The starting design is a nanobody that sits against the strands and neighbouring loops of an HMA domain-containing protein from Actinomycetes.

Target sequence: MTIQTYRVSGMTCGHCASAVNKELTALDGVADVAVNLETGEVRVASTGPLDDGQVRDAIAEAGFELV

Starting nanobody: QVQLVESGGGLVQAGGSLRLSCAASGFTDGIAAMAWYRQAPGKQRELVAAIFSGGRTDYADFVKGRFTISRGNAKNTVYLQMNSLSVEDTAVYYCATLVRLGDRILGPYWGQGTQVTVSS

Predicted starting complex, target first:
Amino acid sequence: MTIQTYRVSGMTCGHCASAVNKELTALDGVADVAVNLETGEVRVASTGPLDDGQVRDAIAEAGFELV
Amino acid sequence: QVQLVESGGGLVQAGGSLRLSCAASGFTDGIAAMAWYRQAPGKQRELVAAIFSGGRTDYADFVKGRFTISRGNAKNTVYLQMNSLSVEDTAVYYCATLVRLGDRILGPYWGQGTQVTVSS
């Protein structure tokens, strides 16, 4: 189990956080996603290491950009 | 803090079954996931099965169909039912958890492990 922190630009509302949560939770092994809208930090808990490319693609699907 | 205690390991013949238990205590509000990992001598620790707060489960490719992870209600307990065991399943089995607190995720927390030995 691991906790990885990402920074995501463009999230300005609670609906944005829900979209990011949905796309990241769909990735294999993701247990939980905690979004801080004030800092843009997204904490992802998973059963194993996440592929940074898959995380970037999930963030893009949600409509935002991984910094 | 969270403490994890595994039990139910032991010696079993090939083809047999074991049921592992893991009980979480301490700060257990917001358990995000509970999982079983295993480590055989000379190998890296590997995921066996996980159960997430919403009830979704995940299994390693090597254990699908033989093992079942489940969660006890009100006790913050996870079980691993292991059927059709083979000598390749011999390992120390570890319970692990992650806990959500507000916008933070805490952990991972690990148990001490329980030995499973499968003889032919």

Numbering runs sequentially along each chain, without an antibody scheme. In CDR3, Leu98, Ile105 and Pro108 cover a patch around target Met1, Ile3 and Ala45, while Arg100 forms a salt bridge with target Asp32. Phe52 in CDR2 rests on target Ala31 and Thr47, and framework Tyr37 hydrogen-bonds to the target backbone at Met1 and Thr47.

All structures and outcomes here are computed, not measured. Each step makes swaps in the working design, the best nanobody so far.

## Step 1: positions 52, 96 and 107

Would asparagine in place of Phe52, tryptophan in place of Ala96 and phenylalanine in place of Gly107 make binding weaker or stronger? Much weaker, by prediction. No reliable pose emerges. Losing the ring against target Ala31 and Thr47 may hurt, as may crowding near target Met1 and Ile3.

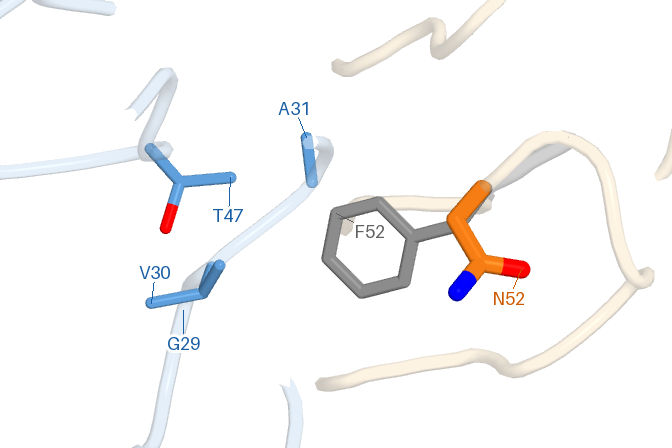
Asparagine (orange) in place of Phe52 (gray), overlaid on the earlier pose near target Ala31 and Thr47 (blue). Only one of the repeated predictions is pictured each time, with dashes for its possible hydrogen bonds; the description keeps to bonds found in a majority of the models.

## Step 2: position 108

True or false: glutamate in place of Pro108 weakens binding? True, it is predicted to. Proline lies against target Met1, and the variant's placement is uncertain. A charged group probably suits that greasy side chain poorly.

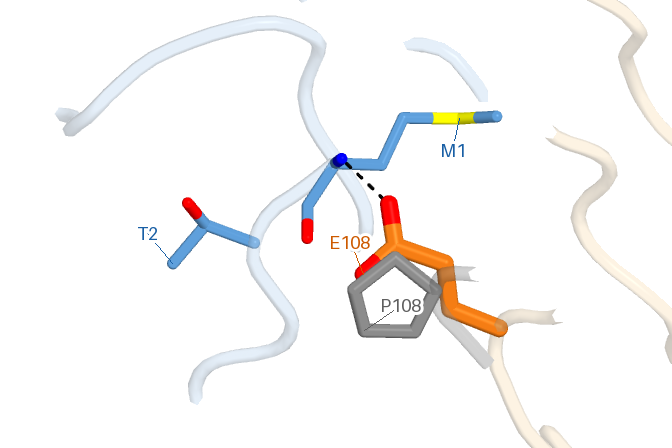
Glutamate in place of Pro108, beside target Met1 and Thr2.

## Step 3: positions 101, 103 and 107

How is binding affected by aspartate in place of both Leu101 and Gly107, with glycine in place of Asp103? Negatively, in the model. Glycine cannot keep Asp103's side-chain hydrogen bond to target Asn36, but without a dependable pose the cause stays open.

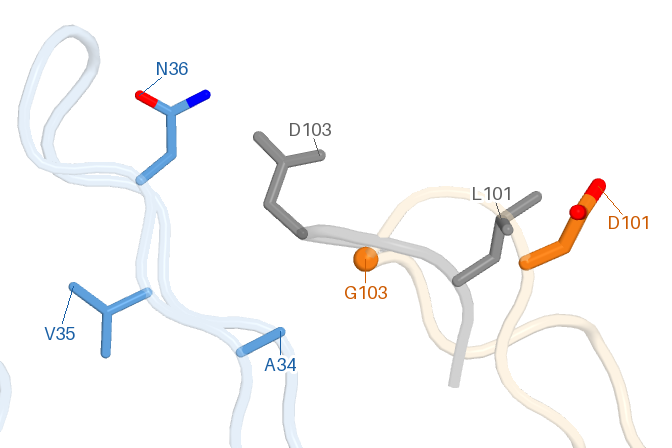
Glycine in place of Asp103 and aspartate in place of Leu101, overlaid on the earlier pose near target Asn36.

## Step 4: positions 58, 98 and 103

Does asparagine in place of Asp58, with tryptophan in place of both Leu98 and Asp103, favour binding or disfavour it? Disfavours it heavily, the prediction says. Leu98 nestles among target Met1, Ile3 and Ala45, where tryptophan may not fit; the new contacts are unresolved.

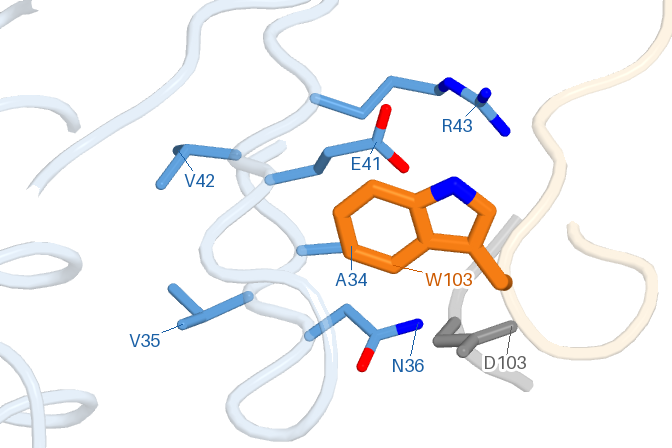
Tryptophan in place of Asp103, near target Asn36 and Arg43.

## Step 5: position 58

With glutamine in place of Asp58, the variant and the working design bind about equally: true or false? False; the variant is predicted to bind better. Aspartate only grazes target Gly29, whereas glutamine hydrogen-bonds to target Thr47, and binder Phe52 gains contact with that glycine. The longer, neutral side chain may also sit more comfortably near target Asp28. Gln58 is carried forward.

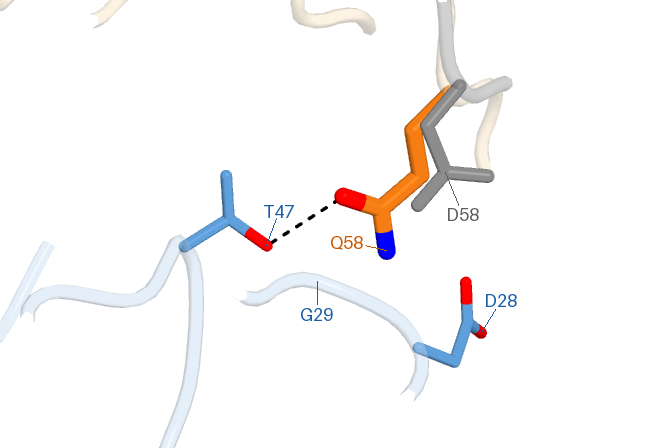
Glutamine in place of Asp58, with target Asp28, Gly29 and Thr47.

## Step 6: positions 58, 98 and 100

Would serine in place of Gln58, tryptophan in place of Leu98 and tyrosine in place of Arg100 weaken or strengthen binding? Far weaker binding is expected. The pose is unclear, but serine may fall short of target Thr47, tryptophan may crowd its patch, and tyrosine cannot form the salt bridge.

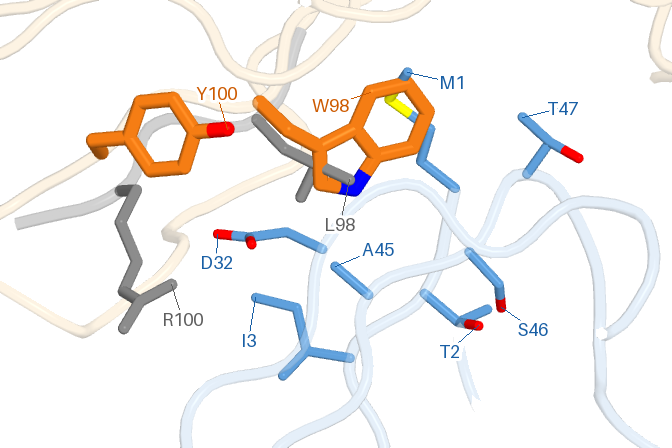
Tryptophan in place of Leu98 and tyrosine in place of Arg100, overlaid on the earlier pose near target Met1 and Asp32.

## Step 7: positions 56, 96 and 100

True or false: leucine in place of Arg56, valine in place of Ala96 and isoleucine in place of Arg100 make a weaker binder? True, far weaker as modelled, with no settled pose. The arginines hydrogen-bond to the target backbone at Val30 and Val33, which hydrocarbon side chains cannot do.

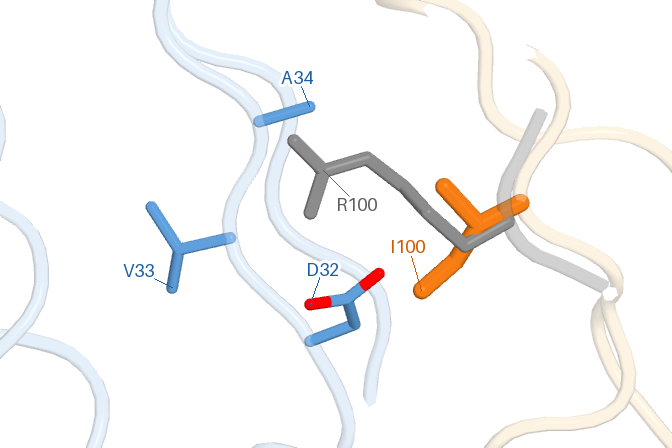
Isoleucine in place of Arg100, overlaid on the earlier pose near target Asp32 and Val33.

## Step 8: positions 32, 97 and 98

How does binding respond to proline in place of both Ala32 and Thr97, with phenylalanine in place of Leu98? Very negatively, by prediction. The variant cannot be placed reliably. Prolines may distort the loops facing target Asp32 and Met1, and the ring may overfill leucine's space.

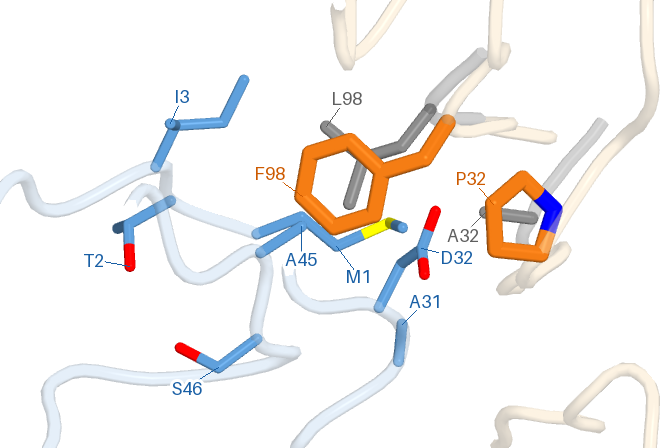
Phenylalanine in place of Leu98 and proline in place of Ala32, near target Met1, Ile3 and Asp32.

## Step 9: positions 52, 100 and 103

Do tryptophan in place of Phe52, asparagine in place of Arg100 and tyrosine in place of Asp103 favour binding? No, computed binding falls sharply. The charge pairing with target Asp32 is removed, and a larger ring may crowd target Ala31, though no trustworthy pose confirms this.

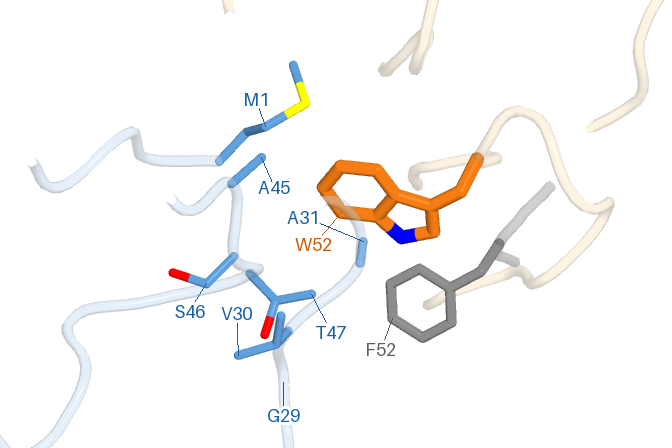
Tryptophan in place of Phe52, near target Gly29, Ala31 and Thr47.

## Step 10: positions 50, 100 and 107

Is it true that serine in place of Ala50, proline in place of Arg100 and alanine in place of Gly107 leave binding about equal? No; predicted binding is far worse. Proline cannot reproduce arginine's bonds to target Asp32 and Val33, but the pose is uncertain and either small swap could contribute.

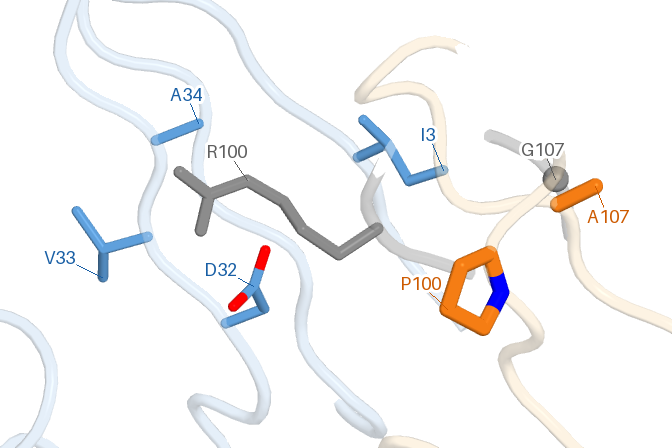
Proline in place of Arg100 and alanine in place of Gly107, near target Asp32 and Ile3.

## Step 11: positions 58, 98 and 108

Would tyrosine in place of Gln58, asparagine in place of Leu98 and glutamate in place of Pro108 give weaker or stronger binding? Much weaker, the model suggests. Two nonpolar neighbours of target Met1 turn polar, a plausible reason that no convincing complex appears.

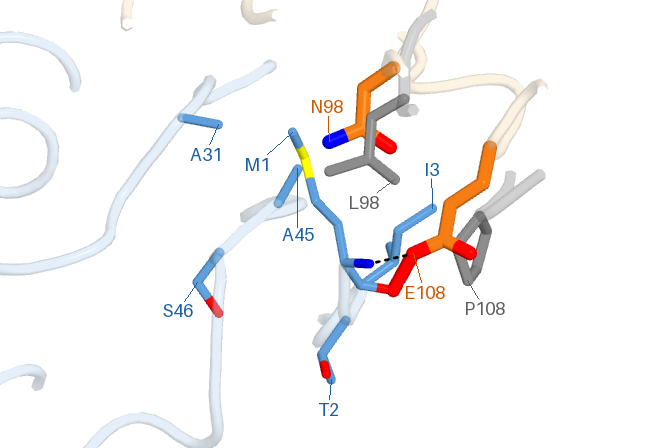
Asparagine in place of Leu98 and glutamate in place of Pro108, around target Met1 and Ile3.

## Step 12: positions 98, 103 and 106

True or false: aspartate in place of Leu98, glycine in place of Asp103 and isoleucine in place of Leu106 weaken binding? True, and the predicted loss is large. The new contacts are undetermined. Asp103 and Leu106 only brush the target in the working design, so burying a charge at position 98 is the likeliest problem.

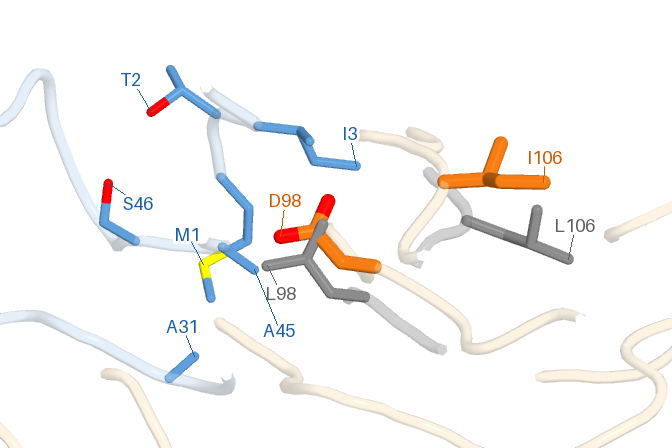
Aspartate in place of Leu98 and isoleucine in place of Leu106, near target Met1, Ile3 and Ala45.

## Step 13: positions 32, 98 and 105

How is binding affected by valine in place of both Ala32 and Leu98, with leucine in place of Ile105? Positively, by prediction. Val32 still meets target Asp32, Val98 keeps target Met1, Ile3 and Ala45, and Leu105 trades target Val33 for Val44. Binder Ala96 closes onto target Met1, while Arg100 loses its packing against target Asp32. These modest nonpolar changes probably refine the fit, and all three join the working design.

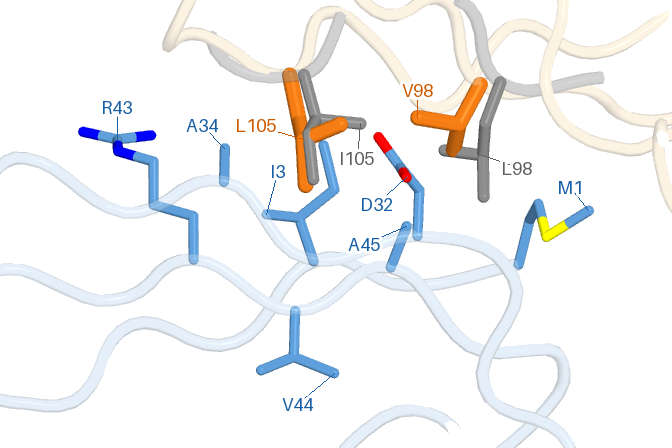
Leucine in place of Ile105 and valine in place of Leu98, with target Ile3, Val44 and Ala45.

## Step 14: positions 30, 32 and 108

Do arginine in place of Gly30, alanine in place of Val32 and glutamate in place of Pro108 favour binding or disfavour it? They strongly disfavour it in the model. Arg30 finds no lasting partner, while Ala32 and Glu108 keep their predecessors' contacts. Elsewhere, contacts with target Val30, Ala34 and Val44 are lost, though a backbone hydrogen bond to target Arg43 appears. Step 2 makes glutamate a suspect.

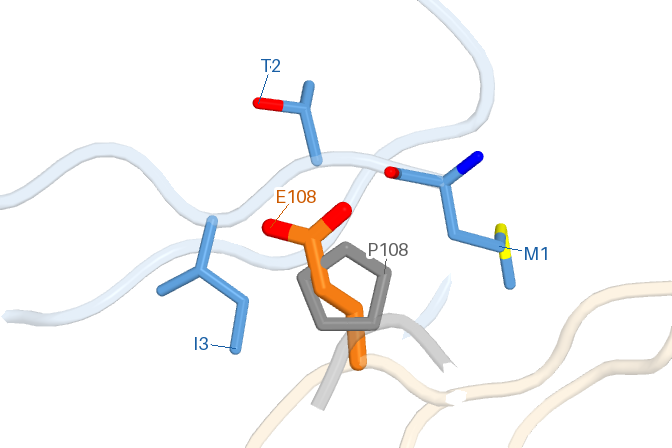
Glutamate in place of Pro108, beside target Met1 and Ile3.

## Step 15: position 50

Leucine in place of Ala50 leaves binding about equal: true or false? False; the variant is expected to bind far worse. Both residues merely skim target Thr47, but binder Phe52 loses target Gly29 and Thr47, and Arg56 loses its bond to target Val30. Although Pro108 gains target Ile3, the extra bulk seems to disturb CDR2.

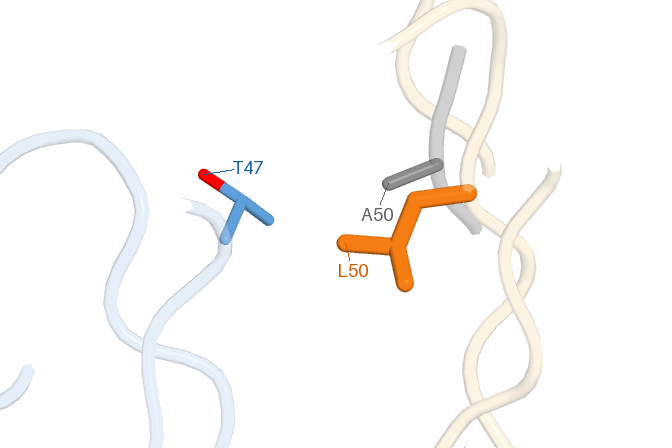
Leucine in place of Ala50, beside target Thr47.

## Step 16: positions 33, 58 and 100

Would isoleucine in place of Ala33, arginine in place of Gln58 and tryptophan in place of Arg100 make binding weaker or stronger? Stronger, as modelled. Ile33 presses against target Met1 and Ala31, which alanine scarcely reaches. Arg58 keeps the hydrogen bond to target Thr47 and adds a salt bridge to target Asp28. Trp100 gives up arginine's salt bridge and backbone bond, but hydrogen-bonds to target Asp32 and lies across it and Ala34.

Binder Val32 and Leu105 gain contacts, though Leu105 leaves target Ile3 and Phe52 loses some packing. The three swaps are carried forward together, their separate contributions unknown.

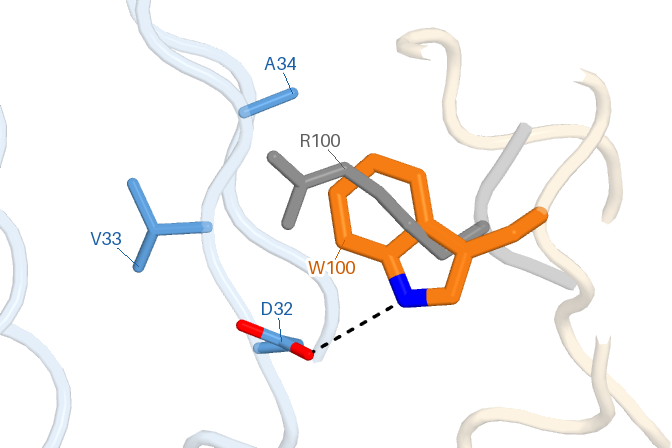
Tryptophan in place of Arg100, with target Asp32, Val33 and Ala34.

## Step 17: position 35

True or false: leucine in place of Ala35 makes a weaker binder? True, much weaker by prediction. Alanine lightly touches target Met1, and the variant has no clear pose, suggesting too little room for leucine.

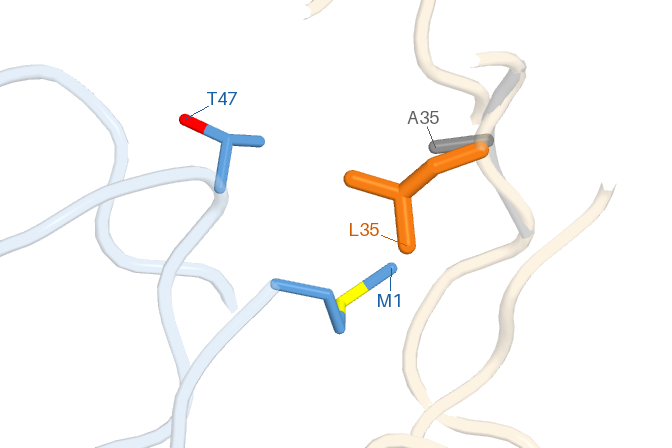
Leucine in place of Ala35, overlaid on the earlier pose near target Met1 and Thr47.

## Step 18: position 107

How is binding affected by alanine in place of Gly107? Very negatively, as computed. Contact with target Ile3 stays marginal, but Val98 loses its hold on that residue, and Leu105 loses target Val33 and the backbone bond to target Arg43. Glycine may permit a loop shape that alanine resists.

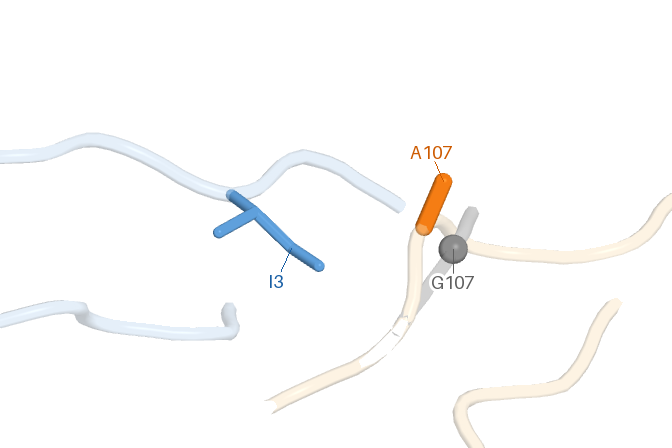
Alanine in place of Gly107, beside target Ile3.

## What this target wants

The best design combines steps 5, 13 and 16 and is predicted to bind far better than the start. Its changed residues are Val32, Ile33, Arg58 (superseding glutamine), Val98, Trp100 and Leu105.

Final nanobody: QVQLVESGGGLVQAGGSLRLSCAASGFTDGIVIMAWYRQAPGKQRELVAAIFSGGRTRYADFVKGRFTISRGNAKNTVYLQMNSLSVEDTAVYYCATVVWLGDRLLGPYWGQGTQVTVSS

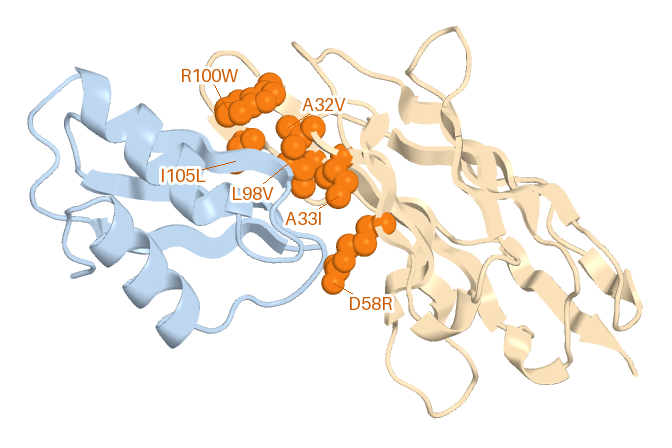
The whole final complex, with the target pale blue, the binder pale orange and side chains that differ from the start as orange spheres.

The predictions favour nonpolar packing around target Met1, supplied by binder Ile33, Tyr37, Ala96, Val98, Pro108 and Trp110, with Leu105 lying across the strands and Val32 and Phe52 on target Ala31. They favour a long hydrogen-bond donor at position 58, facing target Asp28 and Thr47, and a side chain at 100 that both bonds to target Asp32 and covers Ala34.

They disfavour enlarging binder Ala35, Ala50 or Gly107 and placing glutamate at 108. Aromatic or polar residues at 98 also look unsuitable, although they appear only alongside other swaps. On this surface, a small residue that hardly contacts the target does not necessarily mark room for a larger one.